The target is competence protein J (ComJ) from Bacillales.

Target sequence: MDSTPVTQEVDMILSHHQLQVRSRDFNEDFCQWGDINVAQGVILHPGYITLDPLLEDTFGACVKLSLRDQFQEDGLAQRRLVVPFEVMERDRLEVLSVQKSFPIELPLENGNYALYFEIAVDKEVYCRLTFVATEERIQPKFLMNDDWGAIEDQLIVEGYR

Starting minibinder: GPSKIEFFPAPSFEEVDRRSEEIIQEFMREVGVTSKADLVIKVYLARDSDGILHVQVFAELLN

Predicted structure:
Amino acid sequence: MDSTPVTQEVDMILSHHQLQVRSRDFNEDFCQWGDINVAQGVILHPGYITLDPLLEDTFGACVKLSLRDQFQEDGLAQRRLVVPFEVMERDRLEVLSVQKSFPIELPLENGNYALYFEIAVDKEVYCRLTFVATEERIQPKFLMNDDWGAIEDQLIVEGYR
Amino acid sequence: GPSKIEFFPAPSFEEVDRRSEEIIQEFMREVGVTSKADLVIKVYLARDSDGILHVQVFAELLN
Repeated sequence: MDSTPVTQEVDMILSHHQLQVRSRDFNEDFCQWGDINVAQGVILHPGYITLDPLLEDTFGACVKLSLRDQFQEDGLAQRRLVVPFEVMERDRLEVLSVQKSFPIELPLENGNYALYFEIAVDKEVYCRLTFVATEERIQPKFLMNDDWGAIEDQLIVEGYR
Repeated sequence: GPSKIEFFPAPSFEEVDRRSEEIIQEFMREVGVTSKADLVIKVYLARDSDGILHVQVFAELLN
């Protein structure tokens, strides 16, 4: 039975195709967009994830973070995906855009997580980032068909591609 | 269609905009168009710990 989740909300300005979640210091090699990365809207490296929020302009969005025992889908999601996320250095755990970074205050421990990302709209665009602890590294994949070309269960390619 | 990708460092958003515009205009001349409406343009940014923006400009001719 899932207990009461721990949550955190941050109001972010998103721009330049960049919403990052990381547990380690900046690394330029982890920020490179190849053709496959562009097409899938994701750059995936251990403990260092970049997600394209899929809008062309600069916009404000509420980013809703949670730590849960089990993932619960948002019925308003227009994109949904899951990636492995490694908490490598808890003191460097942050969510960020080009404009600003925010420490992730959820009580995550060093270790493996499934990180679920959803883009949703309820009058305004918002994002959800849900962490679920896992014993082993999960396969990254899309969890729904969407208007940006994703197909449910399609694998997300890791690394610079 | 034809496409281009360019990488450069920038100390500020102003420099990002200035250099990105140069790159886009050069691409437009190369492919023979006069309107950005004929292009897909994406500008990707990442800020390093020194505050330098690592910029990647992608441009592709529609069709």

Nothing here is measured: the structures are predictions, and each outcome comes from comparing one computed interface with another.

Trial 1 changes the binder's A to M at position 46 and Q to L at position 56, and the calculation strongly disfavors the pair. In the starting design, A46 on strand 2 rests against the target's C31, while Q56 on strand 3 lies against the target's W33 and hydrogen bonds to its backbone. The variant cannot be placed reliably on the target, so there are no new contacts to inspect. Crowding by methionine is plausible, but either mutation could be responsible.

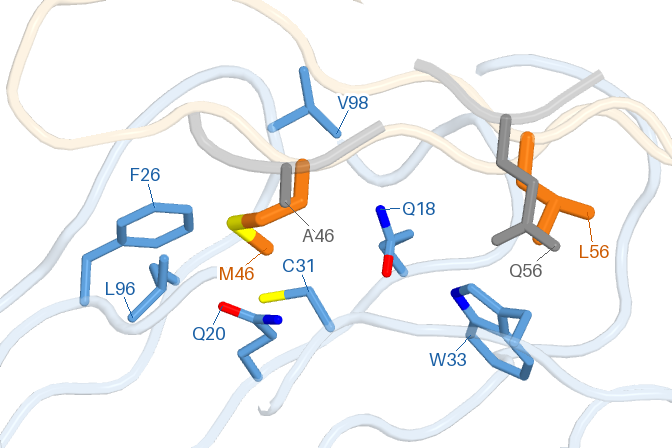
A to M at position 46 and Q to L at position 56, with old side chains gray, new ones orange, and target residues including C31 and W33 blue. Here and below, any dashes link polar atoms that lie close in one sampled model; the description keeps to bonds found in a majority of the models.

Trial 2, V to I at position 43 with L to K at position 45, is also strongly disfavored. Both original strand 2 residues touch the target's H16, and L45 also meets the target's V98 and makes a backbone hydrogen bond to its Q18. No dependable binding arrangement emerges after the change. Burying a charge beside a valine could be costly, though the lysine is not tested alone.

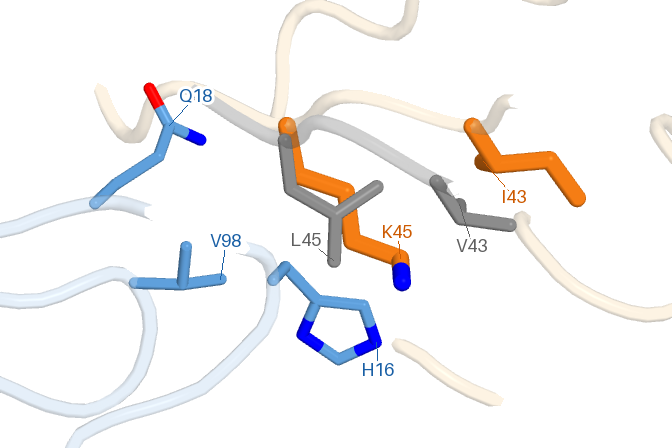
V to I at position 43 and L to K at position 45, beside target H16, Q18 and V98.

In trial 3, the mutation is Y to W at position 44, and the calculation disfavors it. On strand 2, tryptophan meets the target's H17, W33 and V38 just as tyrosine does, and the binder's helix residue F13 gains contact with the target's Q99. The larger ring may fit less comfortably, but the contacts do not explain the decline.

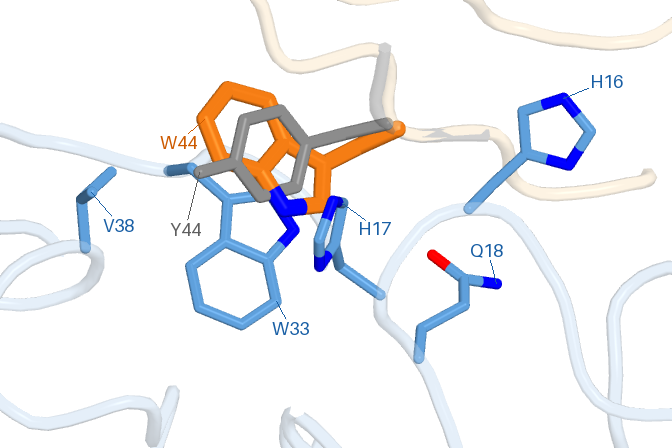
Y to W at position 44, among target H17, W33 and V38.

Trial 4 changes L to V at position 45 and is favored. Valine keeps leucine's contacts with the target's H16 and V98, along with the backbone hydrogen bond to its Q18. Since the partners are unchanged, the gain may come from shape: valine branches at its beta carbon, which suits a strand, and still offers a nonpolar surface. V45 is carried forward into the best design so far.

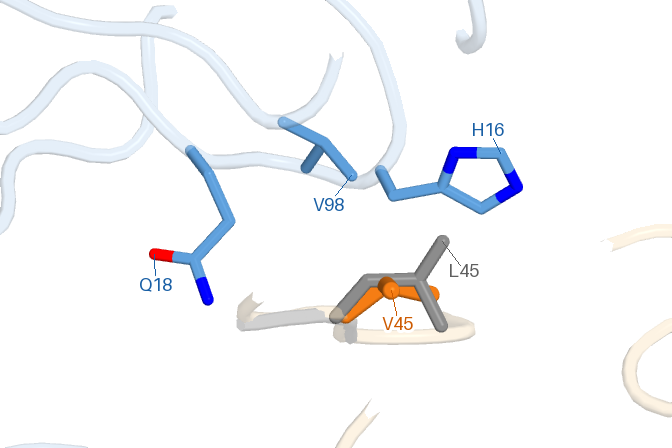
L to V at position 45, with target H16, Q18 and V98.

Trial 5 combines V to Y at position 43 with D to Y at position 48, and is disfavored by a wide margin. Beforehand, V43 touches the target's H16 and D48 lies against its F26. Afterward, the predicted complex is too uncertain to read. Strand 2 may lack room for one or both of these bulky rings.

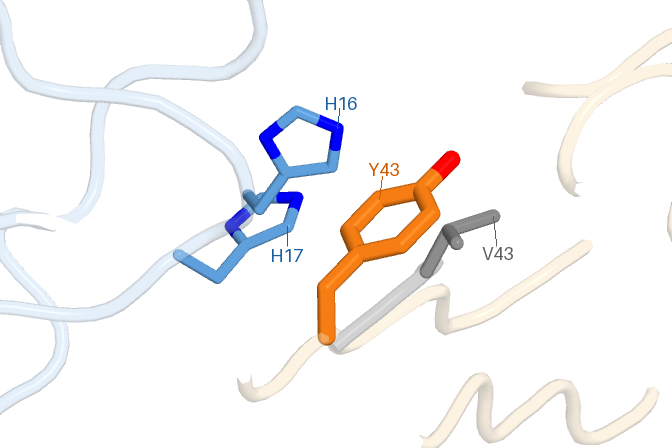
V to Y at position 43, near target H16 and H17.

For trial 6, Q to I at position 56, the calculation shows no real preference. Isoleucine preserves glutamine's packing against the target's Q32 and W33 but cannot hydrogen bond to the W33 backbone. That bond may be dispensable, or a nonpolar, strand-friendly side chain may make up for its loss. The best design so far keeps Q56.

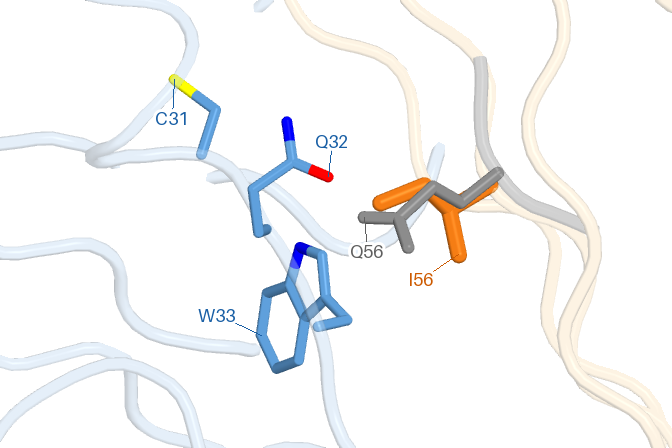
Q to I at position 56, alongside target C31, Q32 and W33.

Trial 7 changes D to T at position 48, which the calculation strongly disfavors. Threonine still touches the target's F26, as aspartate does, while elsewhere the binder's Q56 loses contact with the target's Q32. That hardly accounts for so large a drop. Aspartate's charge, or its ability to support a turn at the end of strand 2, might matter more than its packing.

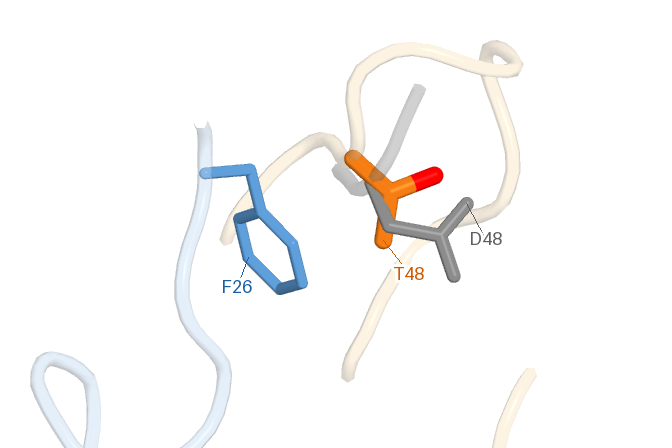
D to T at position 48, next to target F26.

Trial 8, V to S at position 45, is disfavored. Serine retains the contact with the target's H16 and the backbone bond to its Q18, but no longer reaches its V98. The binder's F13 picks up target Q99, and its H54 hydrogen bonds to target E28, without making up the difference. Taken with the leucine result, this suggests that position 45 needs a compact side chain with enough nonpolar surface to cover V98.

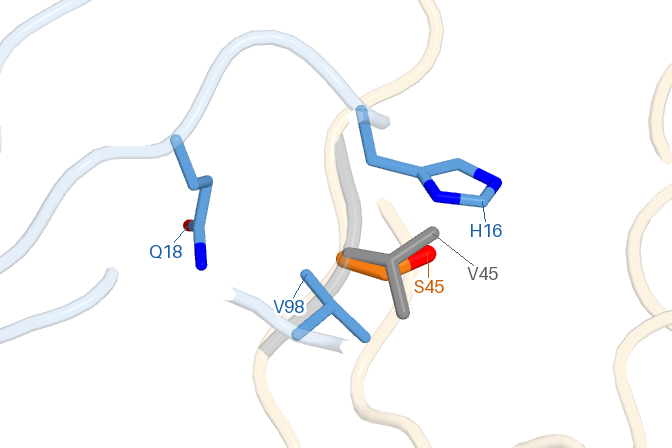
V to S at position 45, facing target H16, Q18 and V98.

Trial 9 pairs F to H at position 7 with Q to T at position 56, and the calculation favors the result. On strand 1, F7 only grazes the target's E28 and Q32, whereas histidine settles against its Q32 and W33 and hydrogen bonds to its Y160. T56 keeps the packing and backbone bond with target W33 but gives up Q32, and the binder's V43 loses touch with target H16. Histidine offers a ring that can hydrogen bond, and threonine combines a hydroxyl with a shape suited to strands, so either could help. Both are carried forward.

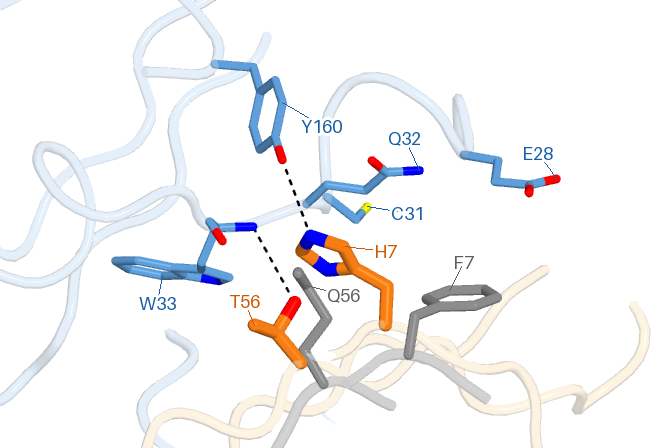
F to H at position 7 and Q to T at position 56, with target Q32, W33 and Y160.

In trial 10, Y to I at position 44 and R to E at position 47 are together disfavored. Isoleucine stays against the target's H17 and W33 but falls short of its V38. Farther along strand 2, glutamate loses arginine's hydrogen bond to the backbone of target V98 and only brushes F26, V98 and Q99. The bond between binder H7 and target Y160 also disappears. The cost cannot be pinned on any one of these losses.

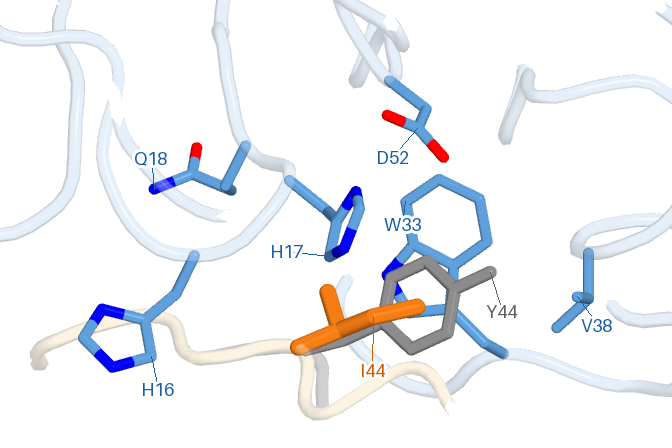
Y to I at position 44, shown with target H17, W33 and V38.

Trial 11 makes R to M at position 47 and S to P at position 49, and comes out favored. Methionine trades the hydrogen bond to the target's V98 backbone for packing against V98 and Q99. In the binder's loop, where serine has no consistent partner, proline meets the target's F26. Binder F13 also gains target Q99, while V45 loses its backbone bond to target Q18. Added nonpolar contact seems to outweigh the lost bonds, and proline may stiffen the loop. Both mutations join the best design so far, with their separate shares unknown.

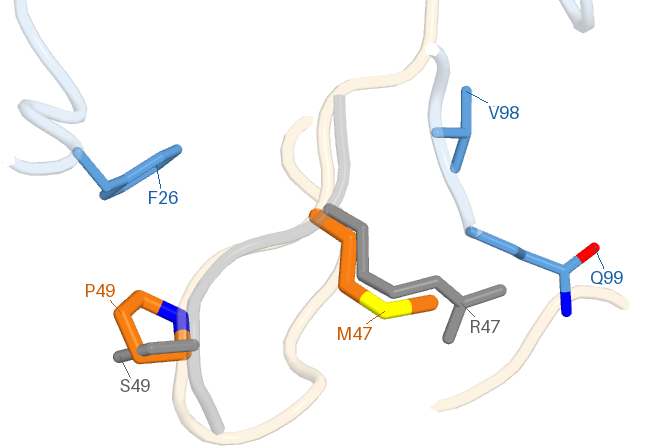
R to M at position 47 and S to P at position 49, near target F26, V98 and Q99.

Trial 12 changes I to S at position 5 and M back to R at position 47, and the calculation disfavors it. I5 on strand 1 lies over the target's G34 and D35, and serine replaces that packing with a hydrogen bond to the target's W33 backbone. Arginine likewise swaps packing for its old bond to the target's V98 backbone. Binder F13 loses target Q99, and binder H54 loses target C31. Here, new hydrogen bonds appear to be poor compensation for lost packing.

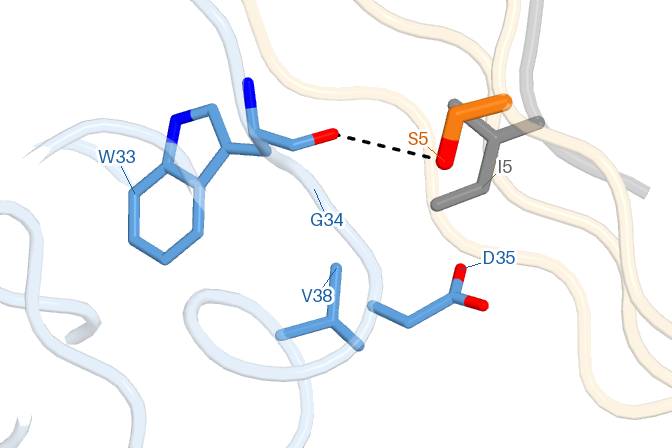
I to S at position 5, by target W33, G34 and D35.

Trial 13, Y to L at position 44, is neither favored nor disfavored. Leucine holds the target's H17 and W33 but lets go of V38. Binder V45 gains backbone hydrogen bonds with target H16 and Q18, while binder I5 loses target D35. Reaching V38 from position 44 therefore looks optional, at least when the neighboring backbone pairs more closely. Y44 stays.

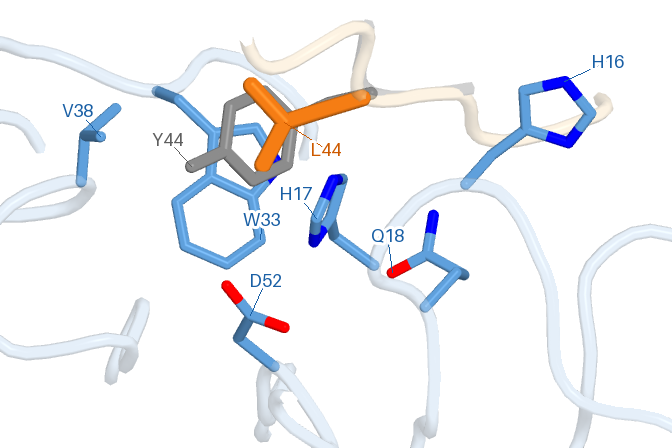
Y to L at position 44, amid target H16, H17, Q18, W33 and V38.

Trial 14 changes F to W at position 58, and the calculation is essentially indifferent. Either ring on strand 3 rests against the target's V38, and with tryptophan the binder's I5 loses target D35. The extra bulk seems tolerated but finds no new partner, and F58 is retained.

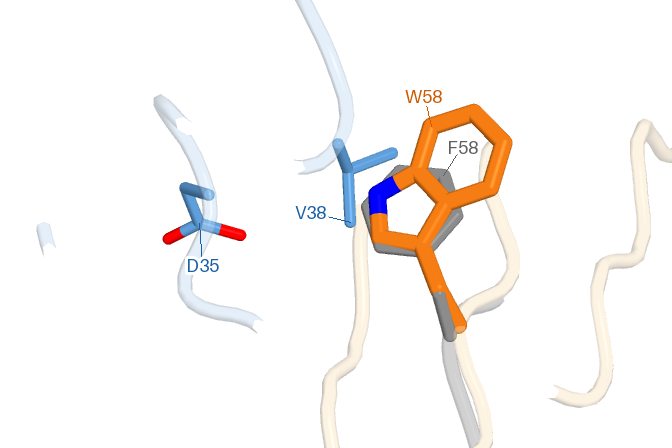
F to W at position 58, beside target D35 and V38.

Trial 15 brings together V to I at position 40 and Y to K at position 44, a combination that is disfavored. Position 40, on strand 2, makes no lasting target contact with either residue. K44 keeps the target's H17 and W33, loses V38 and forms a salt bridge with its D52, while binder I5 again loses target D35. Leucine tolerates those same losses, so the cost may lie in partly burying a charge, although an effect of I40 cannot be excluded.

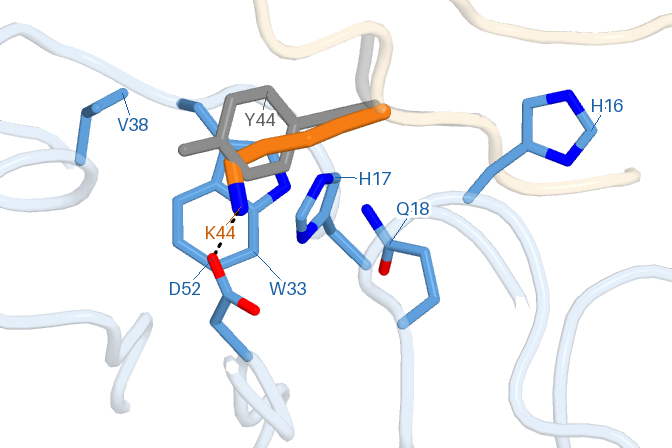
Y to K at position 44, with target H17, W33, V38 and D52.

In trial 16, A to K at position 46 is disfavored by the calculation. Alanine touches only the target's C31. Lysine adds packing against the target's Q20 and V98, and hydrogen bonds to Q20 and the backbone of S97 and V98, but it also brings a positive charge close to the target's R22. Binder M47 gains a backbone bond with target V98, while F13 and H54 lose target Q99 and C31, respectively. Repulsion and displaced neighbors probably outweigh the new contacts.

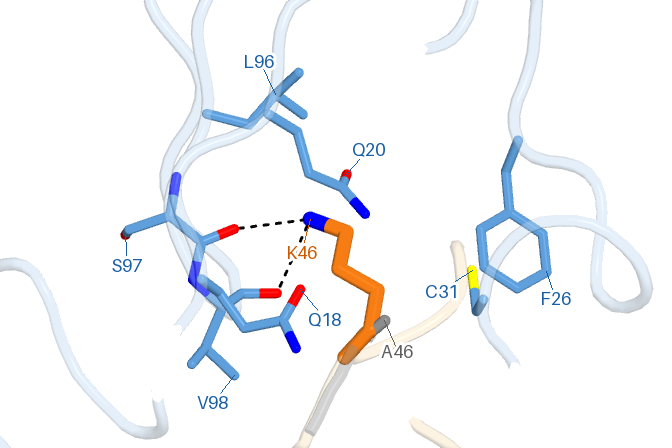
A to K at position 46, among target Q20, C31, S97 and V98.

Trial 17 changes I to L at position 5 and M to L at position 47, and the pair is disfavored. L5 keeps the target's G34 and D35 and adds W33. L47, however, only skims the target's F26 and V98, where methionine lies against V98 and Q99. Binder F13 loses target Q99 too, although V45 regains its backbone bond to target Q18. Thinner packing around position 47 is a likely cause, but neither mutation is tested alone.

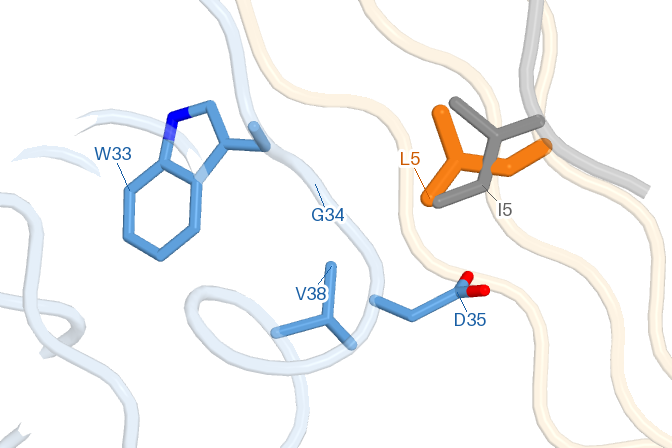
I to L at position 5, alongside target W33, G34 and D35.

The best design overall is the one from trial 11, which the calculation strongly favors over the start. It carries F to H at position 7, L to V at position 45, R to M at position 47, S to P at position 49 and Q to T at position 56, and its interface is predicted with confidence.

Final sequence: GPSKIEHFPAPSFEEVDRRSEEIIQEFMREVGVTSKADLVIKVYVAMDPDGILHVTVFAELLN

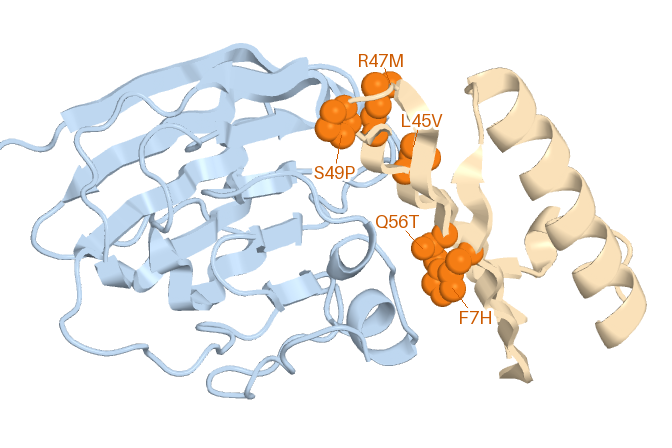
The whole final complex, with the target pale blue, the binder pale orange and the side chains that differ from the start as orange spheres.

Against ComJ, the predictions favor a closely fitting, largely nonpolar strand 2. Position 44 does best with tyrosine or leucine against the target's H17 and W33, position 45 with valine against its H16 and V98, and position 46 with alanine against its C31. M47 and P49 are favored as a pair, covering the target's V98, Q99 and F26, and D48 is worth keeping even though its contacts do not show why.

Around that strand, the favored design places F13 against the target's H16, V98 and Q99, K42 in a salt bridge with its D52, H54 against its F26, E28 and C31, and I5 over its G34 and D35. H7 and T56, also favored together, supply hydrogen bonds to the target's Y160 and W33 backbone. Either phenylalanine or tryptophan at position 58 can cover the target's V38.

The predictions argue against tryptophan at position 44, serine at 45, lysine at 46 and threonine at 48, and, less directly, against other new charges or bulky rings along strand 2. An added hydrogen bond or salt bridge is not enough to improve predicted binding here when it comes with lost packing or a poorly placed charge.